User: The target is a nicotianamine synthase protein from Clostridiaceae, possibly just one domain: MGVMAVFTKELEKLLSKYPATGCVLFPYYRGMVAKEIQLCNISQSDKVLCVGGGSFPCTALEIARKTGAEVKVIDVDPVAINNSKKVIKSLSLDKKIEVCQEAGQEVDPSSFTVIHIARQACPHEEILNNILAKSSNGTKILIRSPQNSLKDIYTLLNRRRYYKKYTYVENRYNNLMKATLLYIKDLGGKKNEKASPVYHGDPAGTGHPLAG

The starting design is a 72-residue minibinder: VSRRPPRRIFRKMLKKFRKRAEKSIANGNGNEEEFEEFLEFFMEQSRHLHDKGFISEEEFEEARREVRRFRR

This is the structural model for those sequences.
């Protein structure tokens, strides 16, 4: 596990002790979540699954607050489960957000309209395989890259590219490119020559996945 | 919103940042791109706290010095 992942986990544990202040202190993820909400047009009618919520589940908190959608957060780490439940209850969001100890590669995603896969959700490929195979047609799947490249995500999606459309949301530029990939589960139509990346904004030569 | 926790949180964040940076360098950094992301992330969190008035200019400068100390 790299330095950023370890530091982020440590910071989430720290902030879980200060729930109200923690919400103020994570503007970086709030901006990204706001873009993800807009990209998916998440509303109160959606049922959202957040895979890999961590000790301070910023994505779930922001989605529930801004949209009113029901959110289920899953994580395999019992420390994350315990800490995130305390945060959610402290913020009076426990009627909108359910936290369960479950593996993303084993969960049944079929009842959710939006699925968000966190950057640090492991094992990433097995989780993607499960979500892509078992989610309902039309489900909007948001995938944050676990690496600096979206190559593994594209490899999985390219096996099905005859039926697939995807786009992305750029984060602000830094030494690492960060994006959230939106994949909409196909409805079973044959449009394989039209299955290509859809650009949202013109990335300044830093965007992935421009492999179209 | 309590006025004490943001400053206390910053002190703890700085301590965790320093320990993690030192440990990463001692173990040979690994991924230079990820290490730069780590530095930028801490700098951005510190800037946010300063912009919101939760930490002083002196505390923000301390964070800047720590980031520069570990940057190549």
């Amino acid at each position: 596990m790299g330095v950023m992942a370890v530091f982020t986990k440590e910071l989430e544990k720290l902030l879980s002790k200060y729930p109200a202040t923690g919400c103020v202190l994570f503007p970086y993820y709030r901006g990204m979540v706001a873009k993800e909400i807009q990209l998916c047009n998440i509303s109160q009618s959606d049922k959202v699954l957040c895979v890999g919520g961590g000790s301070f589940p910023c994505t779930a908190l922001e989605i529930a607050r801004k949209t009113g959608a029901e959110v289920k957060v899953i994580d395999v780490d019992p420390v994350a489960i315990n800490n995130s439940k305390k945060v959610i209850k402290s913020l009076s969001l426990d009627k909108k957000i359910e936290v369960c100890q479950e593996a993303g590669q084993e969960v049944d995603p079929s009842s959710f309209t939006v699925i968000h896969i966190a950057r640090q959700a492991c094992p990433h490929e097995e989780i993607l395989n499960n979500i892509l195979a078992k989610s309902s047609n039309g489900t909007k799947i948001l995938i944050r890259s676990p690496q600096n490249s979206l190559k593994d995500i594209y490899t999985l999606l390219n096996r099905r590219r005859y039926y697939k459309k995807y786009t992305y949301v750029e984060n602000r530029y830094n030494n690492l490119m960060k994006a959230t990939l939106l994949y909409i589960k196909d409805l079973g139509g044959k449009k394989n020559e039209k299955a290509s990346p859809v650009y949202h904004g013109d990335p300044a030569g830093t965007g992935h996945p421009l492999a179209g | 919103v309590s006025r004490r926790p943001p400053r206390r949180i910053f002190r703890k964040m700085l301590k965790k940042f320093r320990k993690r940076a030192e440990k990463s360098i001692a173990n040979g950094n690994g991924n230079e791109e990820e290490f730069e992301e780590f530095l930028e992330f801490f700098m951005e969190q510190s800037r946010h706290l300063h912009d919101k008035g939760f930490i002083s200019e002196e505390e923000f400068e301390e964070a800047r010095r720590e980031v520069r100390r570990f940057r190549r």

How does it sit?

Reply: Every structure and outcome here is a computed prediction, with no assay behind it. Two binder helices cover a largely hydrophobic, helical patch. From helix 1, I9, M13 and F17 meet target L25, L11 and F7 respectively, while K12 hydrogen-bonds to target Y18. From helix 2, F38 and F41 share target M4 and F7, and E37 forms salt bridges with target R119 and K178. Binder E34 and H48 hydrogen-bond to the target's backbone.

User: What happens with F38→L and F41→I in the binder?

Reply: This mutant is a much poorer predicted binder. Both helix 2 residues still touch target F7, but L38 loses target V3 and M4, and I41 loses target L11. The smaller side chains probably cover the patch less fully than the rings do.

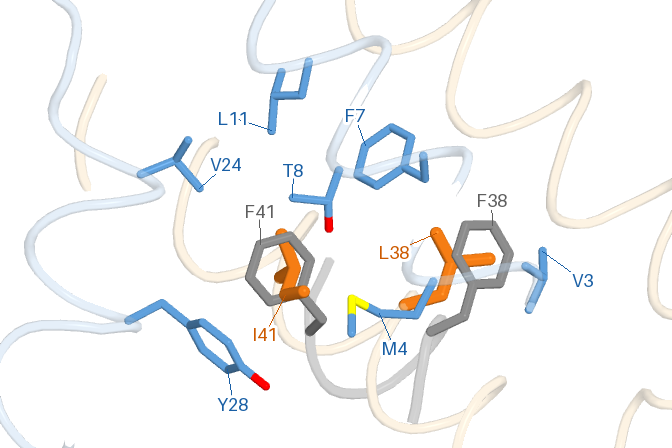
F38→L and F41→I near target V3, M4, F7 and L11, with old side chains gray, new ones orange and target residues blue. Each close-up shows one of several predicted models, with close polar atoms joined by dashes; a bond that most other predictions lack is treated as absent in the text.

User: And K12→E, E34→D and H48→N?

Reply: The mutant comes out far behind in the prediction, with no reliable placement on the target. All three original residues donate or accept hydrogen bonds, to target Y18, the V3 and M4 backbone, and the V24 backbone respectively. No single substitution can be blamed.

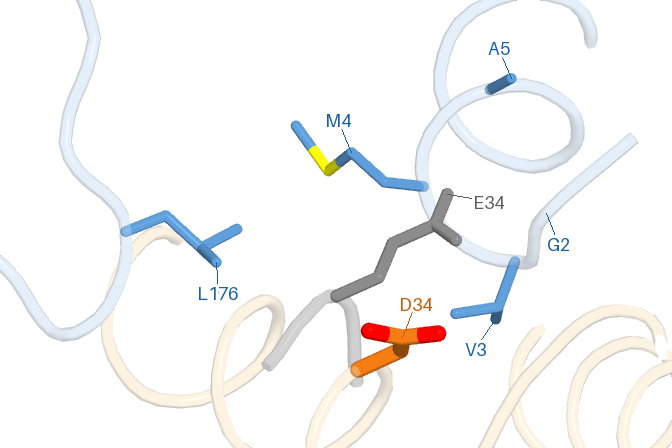
E34→D, overlaid on the parent's pose, beside target G2, V3 and M4.

User: How about K16→I, E22→D and H48→Y?

Reply: This one is predicted to bind better and becomes the parent sequence. In helix 1, K16 touches only target L14, whereas I16 also reaches target F7 and E10, plausibly extending the hydrophobic face. Y48 keeps histidine's hydrogen bond to the target V24 backbone and its contact with target P27. Position 22 has no lasting contact either way. The individual contributions remain unresolved.

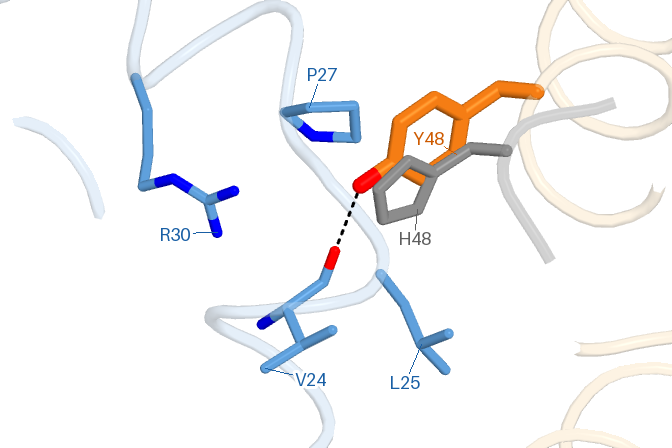
H48→Y beside target V24, L25 and P27.

User: What do F17→S and S24→N do?

Reply: They are predicted to destabilize the complex severely, and the binder's position becomes uncertain. Serine cannot replace F17's aromatic contact with target F7, and asparagine may crowd the spot where S24 meets target V3.

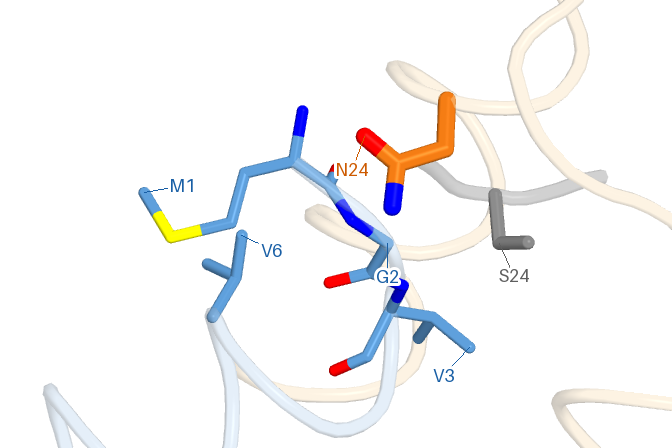
S24→N, overlaid on the parent's pose, near target G2, V3 and V6.

User: What about I16→W, E34→R and E44→T?

Reply: The mutant is expected to be a much weaker binder. W16 keeps isoleucine's partners, but R34 only grazes target V3, losing the hydrogen bonds to the V3 and M4 backbone. Those amides, at the start of a target helix, should suit a carboxylate better than a cation. T44 loosens the contact with target N174, and K12 loses its bond to target Y18.

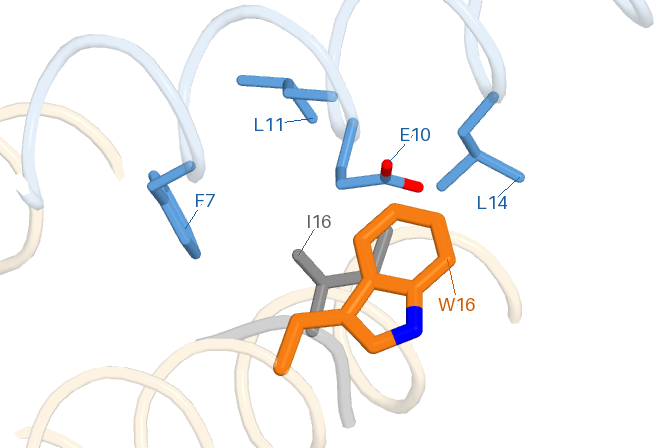
I16→W among target F7, E10, L11 and L14.

User: And F35→Y with L49→P?

Reply: Predicted binding is about the same, so the parent sequence stays. Either ring at 35 merely brushes target V3, and P49 still touches target L25. Proline can distort a helix, and neighboring Y48 does lose its hydrogen bond, but new contacts, including Q45 with target F26, may compensate.

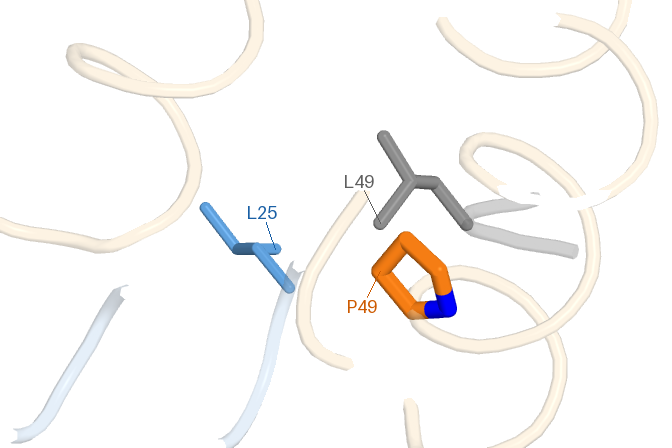
L49→P beside target L25.

User: How do R20→E and E34→D fare?

Reply: They come out ahead in the prediction, and the parent sequence takes on both. The shorter D34 makes less contact with target V3 and M4 but keeps both backbone hydrogen bonds, so aspartate alone is unlikely to explain the earlier triple mutant's result. In helix 1, E20 still touches target V6 but gives up arginine's contact with target F7 and salt bridge to target E10. Those losses don't explain a gain, though new contacts of M13 with target F7 and Q45 with target F26 might contribute.

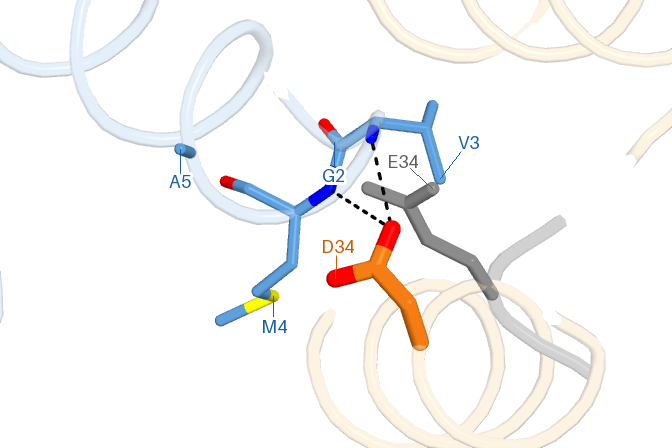
E34→D beside target G2, V3 and M4.

User: What about P5→I and E44→N?

Reply: The pair is predicted to bind far worse, with no dependable docking. P5 has no lasting target contact but may help shape the start of helix 1, while E44 lies against target N174. Such limited contacts don't account for so large a drop.

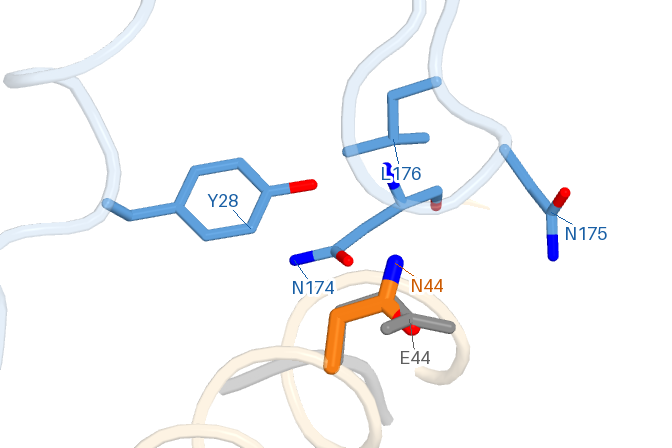
E44→N, overlaid on the parent's pose, near target Y28, N174 and L176.

User: And K12→D with S24→A?

Reply: This is a far poorer predicted binder, and no convincing complex emerges. Lysine's long chain lies along target L14 and hydrogen-bonds to target Y18, a reach that aspartate lacks. Alanine also removes the hydroxyl beside target V3, so the cause is ambiguous.

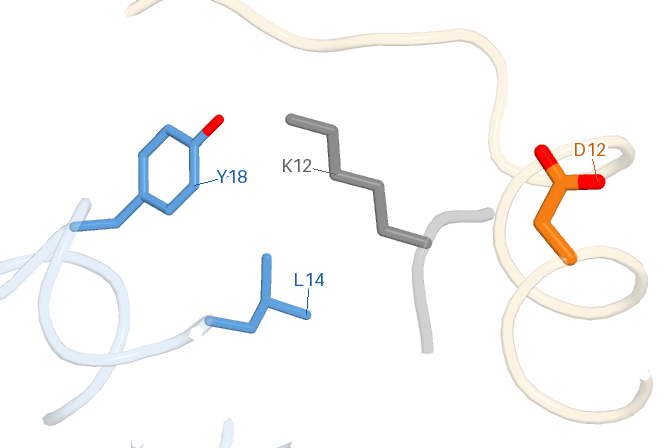
K12→D, overlaid on the parent's pose, near target L14 and Y18.

User: What if K12→D comes with V1→P instead?

Reply: Again the mutant falls far behind in the prediction, without a trustworthy placement. V1, at the binder's tip, has no lasting target contact, so losing lysine's hold on target L14 and Y18 is the likelier cause.

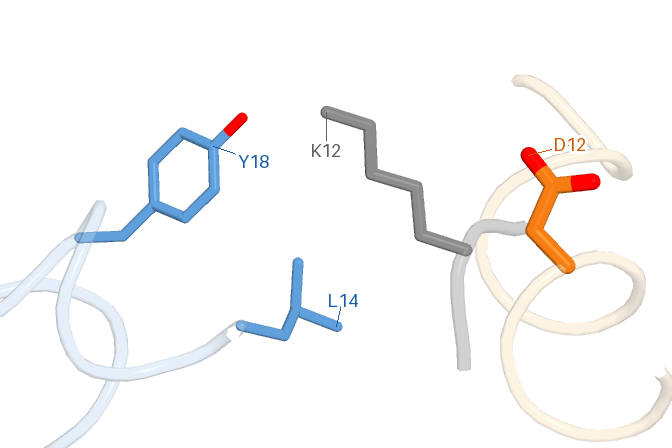
K12→D from this pair, overlaid on the parent's pose, beside target L14 and Y18.

User: How about K12→V, Y48→E and F54→M?

Reply: Together they are predicted to destabilize the complex greatly, leaving its arrangement unsettled. Valine cannot hydrogen-bond to target Y18. The other substitutions remove two rings around target V24 and L25, one from helix 2 and one from the following loop, and put a charge beside that nonpolar surface.

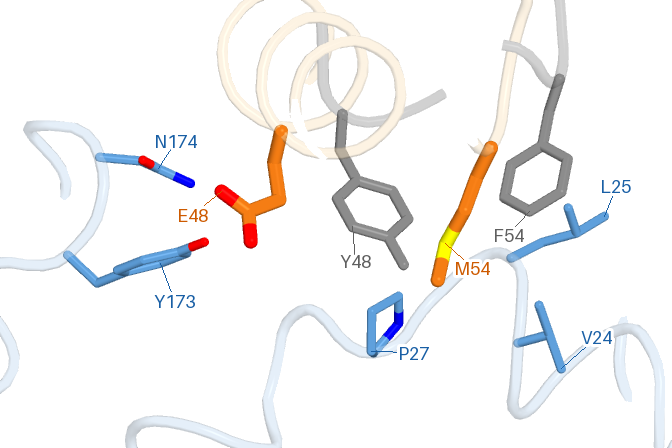
Y48→E and F54→M, overlaid on the parent's pose, near target V24, L25 and P27.

User: And F17→E with E40→T?

Reply: The result is expected to be a far weaker binder, with no clear docking position. Glutamate replaces the ring against target F7 with a charge that is probably costly to bury. Threonine also shortens the helix 2 side chain that meets target L176.

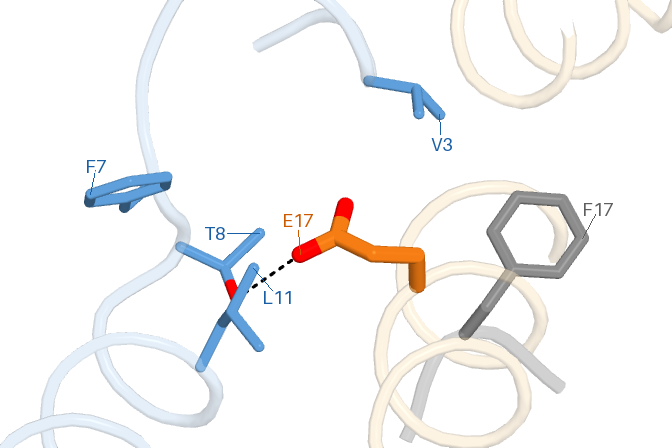
F17→E near target V3, F7 and L11.

User: What do V1→P, P6→A and L49→I do?

Reply: They leave predicted binding essentially level, and none is carried forward. P1 stays clear of the target. A6 trades proline's contact with target L25 for a glancing one with target T21, while I49 preserves leucine's nonpolar contact with L25. This tolerance of P1 strengthens the case against D12.

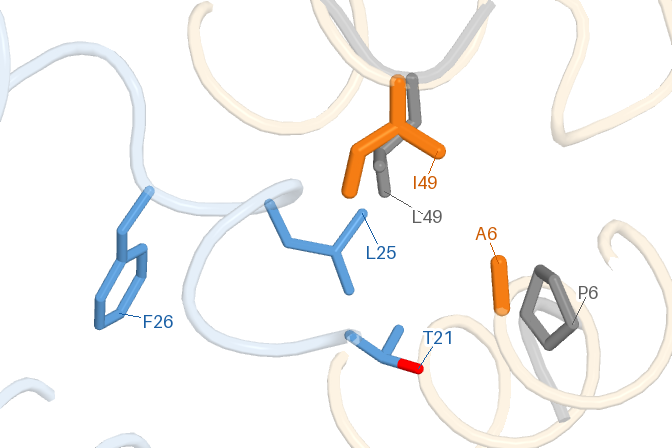
L49→I and P6→A near target T21, L25 and F26.

User: What about M43→L and E61→D?

Reply: The prediction hardly moves, and the parent sequence stands. Both are conservative substitutions, in helices 2 and 3, with no lasting target contact before or after. Q45 gains a hydrogen bond to the target L25 backbone, without evident benefit.

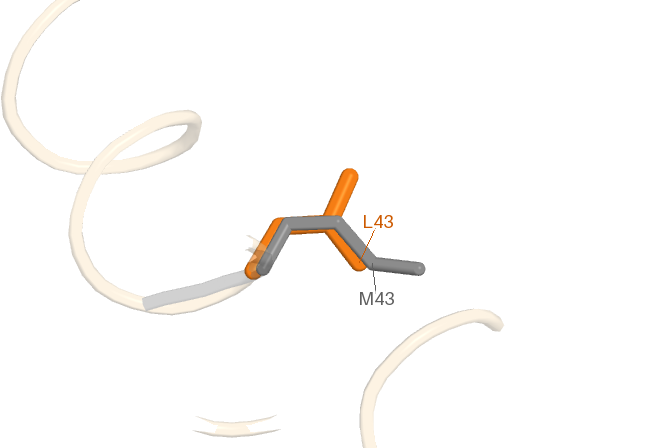
M43→L, with no target residue close enough to be drawn.

User: And R8→G, I16→V and F41→L?

Reply: This mutant is predicted to bind much worse, and its placement is unreliable. R8 only skims target Y18, but glycine may loosen helix 1. Valine trims the side chain against target F7, E10 and L14, and leucine replaces the ring spanning target M4, F7, L11 and Y28. Any of these could contribute.

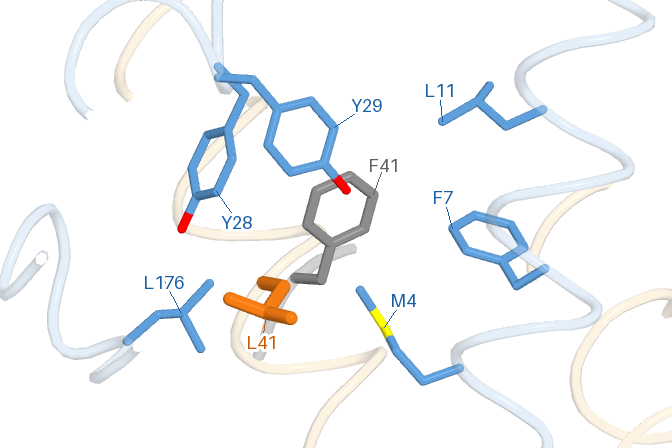
F41→L, overlaid on the parent's pose, among target M4, F7, L11 and Y28.

User: Which design is best overall?

Reply: The one carrying K16→I, R20→E, E22→D, E34→D and H48→Y, a better predicted binder than the start, with a confidently modelled interface: VSRRPPRRIFRKMLKIFRKEADKSIANGNGNEEDFEEFLEFFMEQSRYLHDKGFISEEEFEEARREVRRFRR

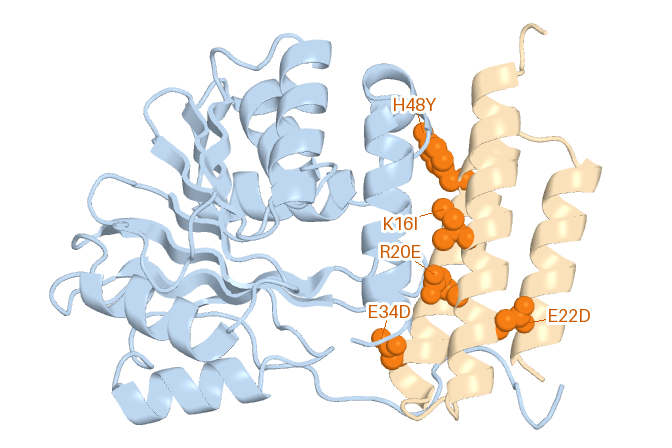
The final complex, with the target pale blue, the binder pale orange and side chains that differ from the start as orange spheres.

User: What does this target want from a binder?

Reply: The predictions favor a hydrophobic face over target M4, F7, L11 and L14, built from binder M13, I16 and phenylalanines at 17, 38 and 41. They also favor a ring at 48 that can hydrogen-bond to the target V24 backbone, with I9, L49 and F54 covering target L25.

Around that core, they favor lysine at 12 for target L14 and Y18, and a carboxylate at 34 for the target V3 and M4 backbone. E37 pairs with target R119 and K178, though it is never varied. Binder positions 1, 6, 35, 43, 49 and 61 tolerate the substitutions tried.

Because substitutions come in groups, the cautions are inferences: avoid shrinking the core rings or making them polar, replacing K12 with an acidic or short side chain, and putting a positive charge at 34.